# Tuning a minibinder against a DUF2290 protein

The surface covered by the binder on this target, a DUF2290 domain-containing protein from Bacteroidota, was a largely hydrophobic patch bordered by loops, a helix and an exposed strand edge. The 63-residue binder met it with two helices and a short strand. All structures and outcomes here came from computer predictions rather than laboratory measurements.

Target: MTINETYQEITSITQKIIENGLSIDEKWPNRSGTKISWQDQRDLSIALRNIPYSEKYNVLKNDRNFNFKMVDGALIQMMYEYNATGRNLISHRLAFFPSPTLERYDNAPEAYEEQYFGDSEFHDMIEKNVVAFPIRFDYNVDENMFTEIEHPYSHVTFGEYEYCRVPVNSPITPSIFINFILRNFYNYAFRTKGVFCEISESKFPNTITENESKVLHFNIV

Starting binder: MSEEEKRYKKIKKEVKEIFEKIKKKSKDADEDDAFELEYNLLILFSRLQRDDEYIKISFDDEE

Each mutant was built on and compared with the reference, the best design up to that point. Substitutions were always in the binder, and residues numbered above 100 belong to the target.

## The loop after the second helix

The first mutant combined F45L, D52M and F59M. Binder Phe45 had rested against target Phe158, Leu216 and Phe218, Asp52 had formed a salt bridge with Arg183, and Phe59 had touched Leu216. The model expected binding to fall sharply and could not place the mutant reliably. Lost aromatic bulk or lost charge could have been responsible.

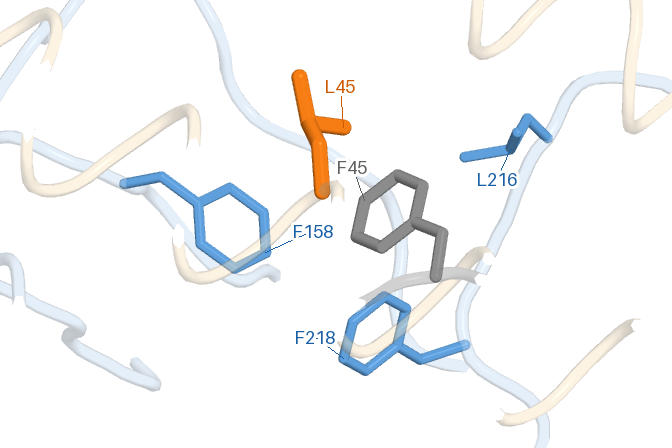
F45L overlaid on the reference pose near Phe158, Leu216 and Phe218, with the old side chain gray, the new one orange and target residues blue. Throughout, dashed lines are the polar contacts of just the one model drawn; a bond that most other predictions lack is treated as absent in the text.

D52Y, E53F and I55M altered the Arg183 partner, a glutamate that grazed Val221, and an isoleucine nestled among Ile176, Phe180, Phe218 and Ile220. Prediction placed this mutant far below the reference. No dependable pose emerged, and the three effects could not be separated.

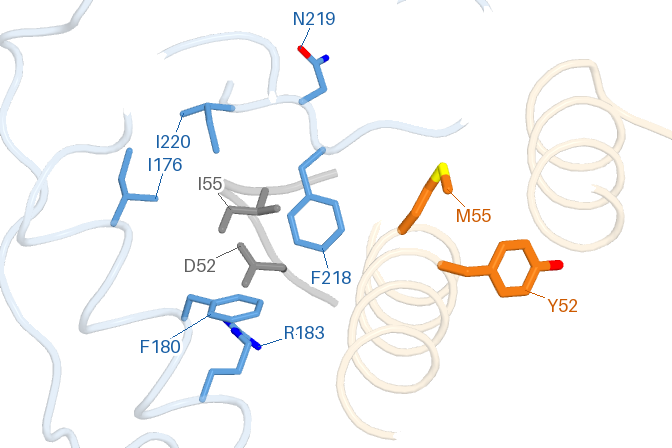
I55M and D52Y overlaid on the reference pose near Phe180, Arg183, Phe218 and Ile220.

D52V changed only the aspartate paired with Arg183. Modelling suggested that the binder lost much of its affinity, again with no settled pose. Valine cannot balance an arginine's charge, so the salt bridge was probably an anchor, although aspartate may also have shaped the loop.

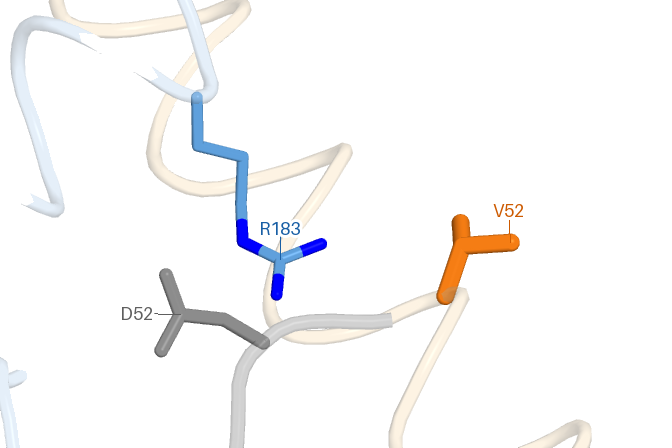
D52V overlaid on the reference pose beside Arg183.

## The strand edge

K56I replaced a lysine that lay against Val221 and shared a backbone hydrogen bond with Asn219. The modelled mutant seemed no different as a binder, and the reference stayed. Isoleucine kept both interactions, suggesting that the backbone mattered more here than the charge.

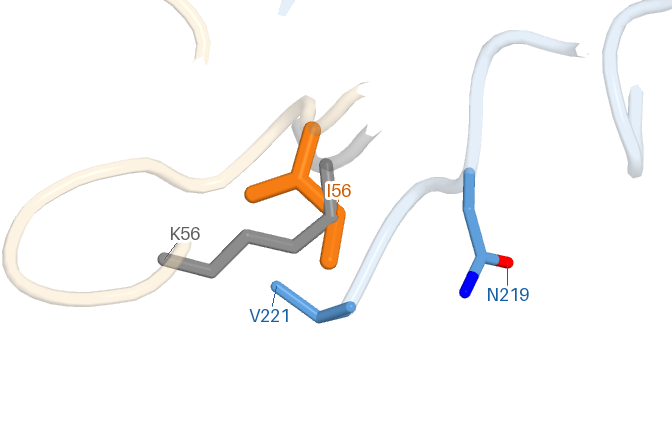
K56I beside target Asn219 and Val221.

## The face of the second helix

L44Y substituted a leucine in contact with Phe133, Phe180 and Asn184. Binding was expected to fall, so leucine was kept. Tyrosine reached Val130 and Phe185 and hydrogen-bonded to the Val131 backbone, but lost Phe180. Its long, polar-tipped ring apparently fitted this hydrophobic site less well.

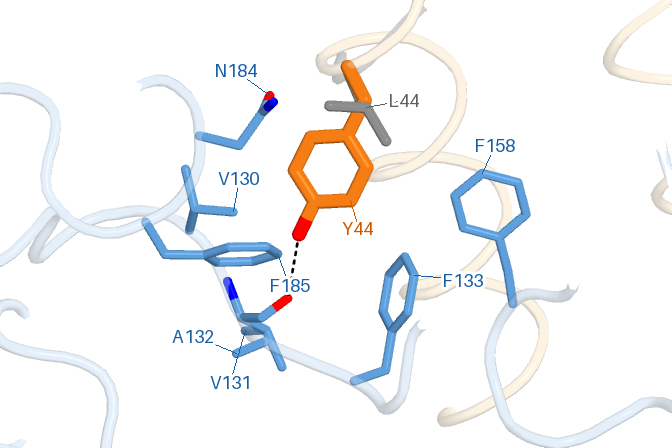
L44Y among target Val130, Val131, Phe133, Asn184 and Phe185.

R47H exchanged an arginine that only brushed Glu127, Val130 and Asn184. The prediction put this mutant above the reference, which it replaced. Histidine settled against Asn129 and binder Leu44 gained contact with Val130, while Asn40 lost its hydrogen bond to the Val131 backbone. A compact ring may have suited this target loop better than a long, flexible side chain.

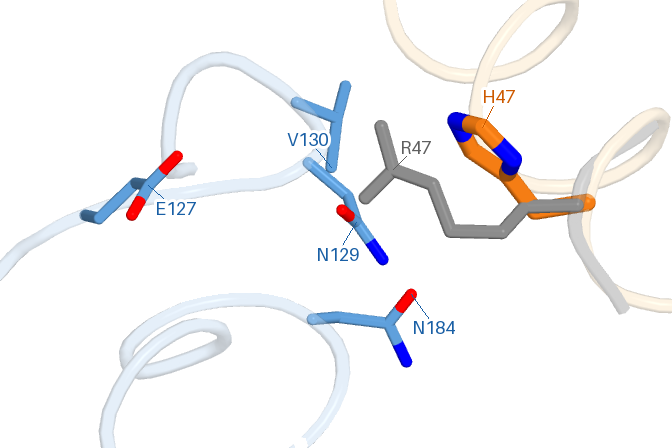
R47H near target Glu127, Asn129, Val130 and Asn184.

N40V and E53M came together. Asn40 had touched Val130 and Phe133, and Glu53 by then formed a salt bridge with Arg183. Modelling indicated a large loss of affinity and gave no trustworthy pose. Both substitutions made a polar side chain hydrophobic, and neither could be blamed individually.

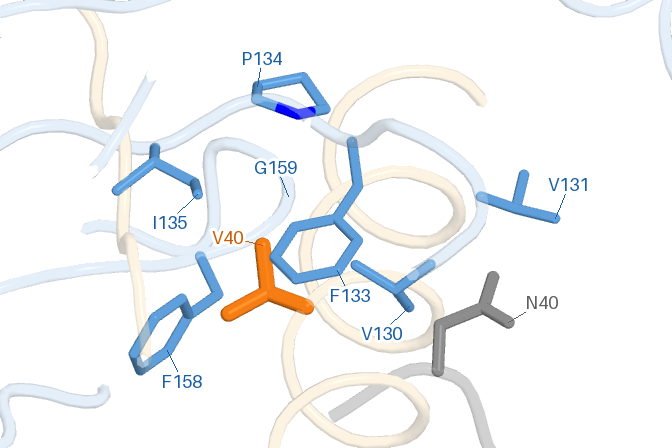
N40V overlaid on the reference pose near Val130, Val131 and Phe133.

L41V shortened a side chain lying against Phe133 and Phe158. The mutant appeared to be a stronger binder in the model and became the reference. Valine kept the same partners, while His47 left Asn129 and binder Arg50 approached the like-charged Arg191. These contacts did not explain the gain.

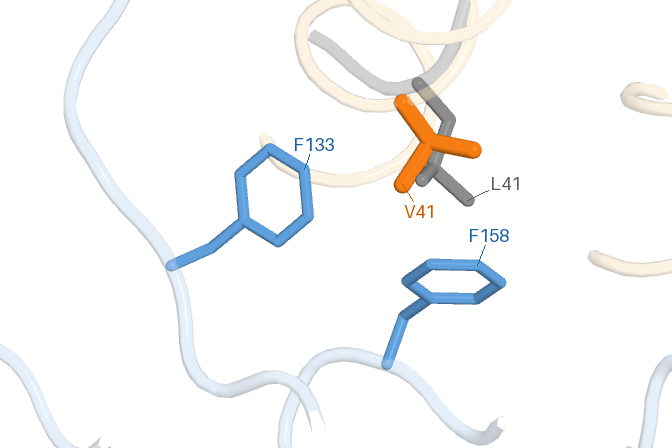
L41V against target Phe133 and Phe158.

The next mutant carried L44V, F45L and R50M. Leu44 had contacted Phe133, Phe180 and Asn184, Phe45 had contacted Phe158, Leu216 and Phe218, and Arg50 had sat near Arg191. Predicted binding dropped steeply. Val44 traded Asn184 for Phe158, Leu45 made no lasting contact, and Met50 only skimmed Arg191. Elsewhere, Ile55 gained contact with Ile220 and Glu36 lost a salt bridge to Arg104. Shrinking two central side chains probably underfilled the interface, outweighing any relief of charge repulsion.

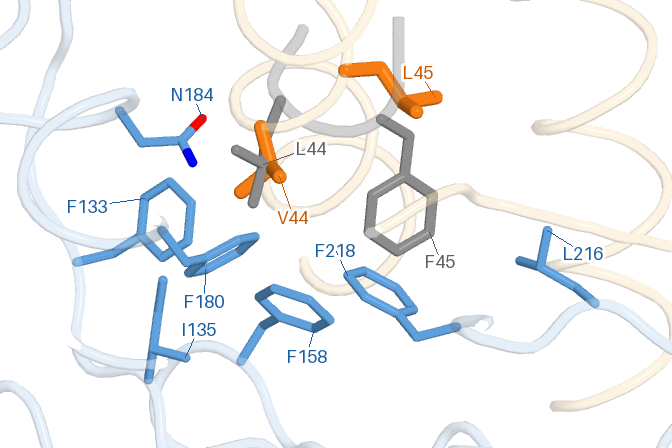
L44V and F45L near target Phe133, Phe158, Phe180, Leu216 and Phe218.

## Around the target's tyrosine loop and strand

S26Y and D33E changed a serine touching Tyr161 and an aspartate with no persistent target contact. The mutant ranked above the reference in the prediction, and both substitutions were carried forward. Tyr26 lay against Tyr161 and Tyr163 and hydrogen-bonded to the backbone of Glu162 and Tyr163, while Glu33 remained unengaged. His47 regained Asn129, Arg50 left Arg191, and Arg183 exchanged its Glu53 salt bridge for contacts with Asp51 and Asp52. The tyrosine, offering both a ring and a hydroxyl, was the likelier contributor, though it was not tested alone.

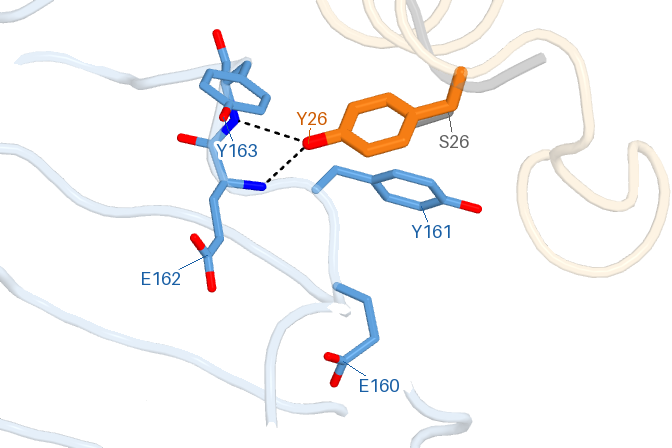
S26Y beside target Glu160, Tyr161, Glu162 and Tyr163.

S46T, E53P and S58G followed. Ser46 had no regular partner, Glu53 now only grazed Arg183 and Val221, and Ser58 had touched His217 and hydrogen-bonded to it through the backbone. Modelling suggested a gain in affinity, making this the new reference. Thr46 and Pro53 added no contacts, and Gly58 lost the packing but kept the hydrogen bonds. Tyr54 gained Ile176, while Asp51 lost its backbone hydrogen bond to Arg183. Proline might have stiffened the loop, but the cause remained uncertain.

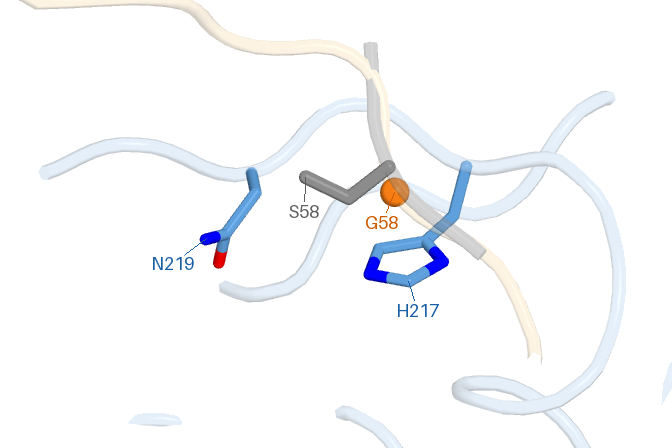
S58G beside target His217 and Asn219.

A34V and I57L altered an alanine just within reach of Tyr161 and an isoleucine resting on Leu216 and Phe218. The modelled mutant seemed the stronger binder and took over as the reference. Val34 packed against Tyr161, and Leu57 kept its predecessor's partners. Fuller coverage of the tyrosine ring was a plausible reason, though either substitution could have helped.

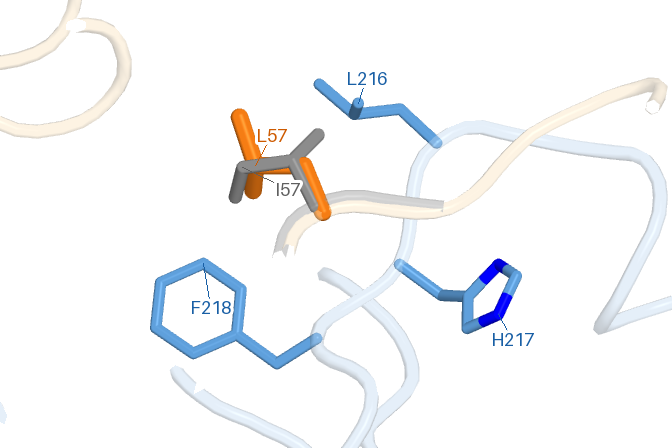
I57L beside target Leu216, His217 and Phe218.

## The first helix and the loops flanking the strand

I22V and D52M replaced an isoleucine touching Tyr161 and Cys164 and the aspartate bridged to Arg183. The model expected binding to weaken greatly and found no reliable pose. This matched the earlier replacements of Asp52, so the effect of Val22 could not be judged.

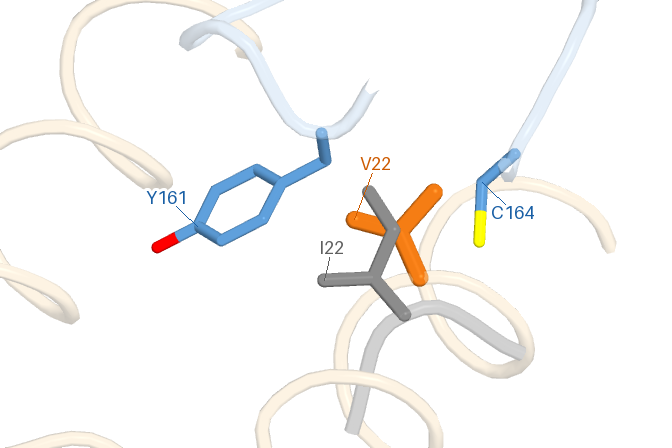
I22V overlaid on the reference pose near Tyr161 and Cys164.

E14N, K21R and F59M were combined next. Glu14 and Phe59 had both touched Leu216, and Lys21 had lightly contacted Glu150 and Cys164. Prediction placed the mutant about level with the reference, which was retained. Asn14 and Met59 still met Leu216, Arg21 brushed Cys164 and Arg165, and Tyr54 picked up Phe196. These positions seemed tolerant of such changes.

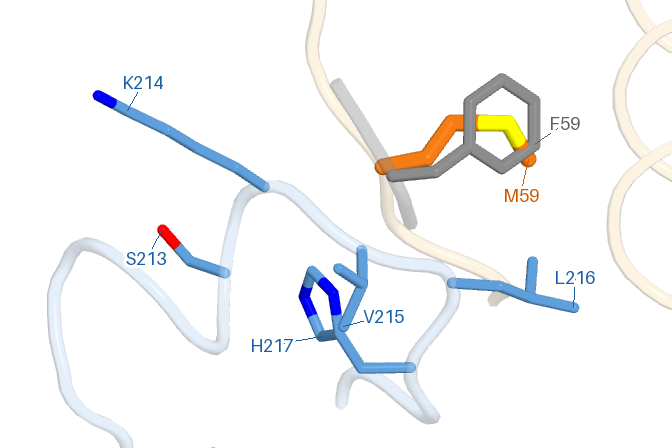
F59M near target Lys214, Val215, Leu216 and His217.

I18V, D51Y and Y54E changed an isoleucine against Val166, an aspartate at the fringe of Arg183, and a tyrosine that covered Ile176 and Ile199 and paired its backbone with Val221. Modelling suggested a severe loss of affinity, with no credible pose. Placing a charge against hydrophobic isoleucines was a likely cause, but Y54E was not isolated.

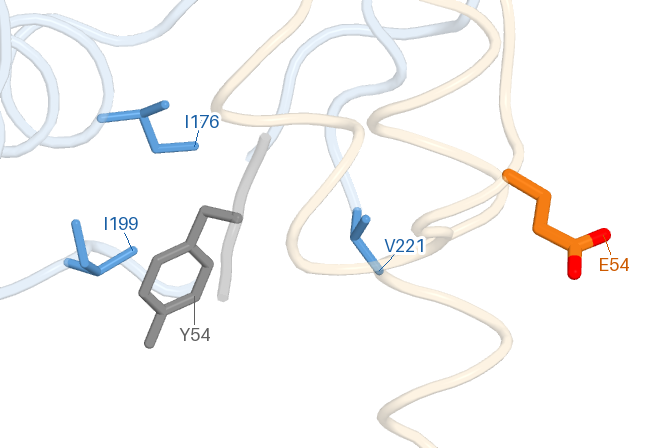
Y54E overlaid on the reference pose near Ile176, Ile199 and Val221.

## The whole interface

The best design was the reference established by A34V and I57L, which also carried S26Y, D33E, L41V, S46T, R47H, E53P and S58G. It had a confidently modelled interface and was predicted to bind far better than the start.

Final binder: MSEEEKRYKKIKKEVKEIFEKIKKKYKDADEDEVFELEYNVLILFTHLQRDDPYIKLGFDDEE

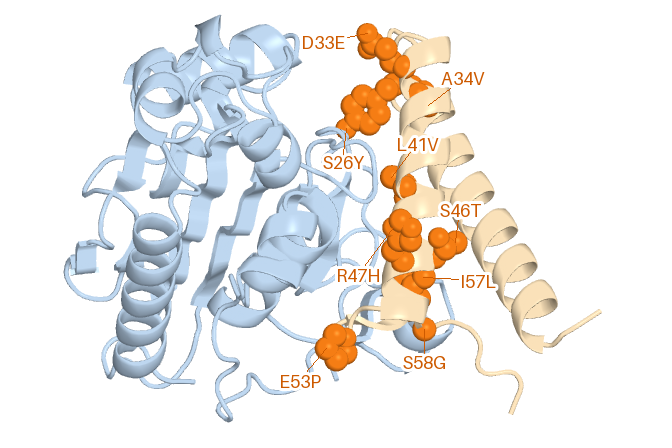
The final complex, with the target pale blue, the binder pale orange and side chains that differ from the start as orange spheres.

The predictions favored a closely fitted hydrophobic center, with binder Val41, Leu44, Phe45, Leu48, Ile55 and Leu57 covering target Phe133, Phe158, Phe180, Leu216 and Phe218. Around it, they favored aspartate at 52 for Arg183 and a compact histidine at 47 near Asn129. With less certainty, they supported Tyr26 and Val34 at Tyr161, and Tyr54 over Ile176 and Ile199. The binder's strand paired with the target through its backbone, leaving some side-chain freedom at 56 and 58. The changes to avoid were removing the acid at 52, putting tyrosine at 44, shrinking 44 and 45 together and, probably, placing a charge at 54.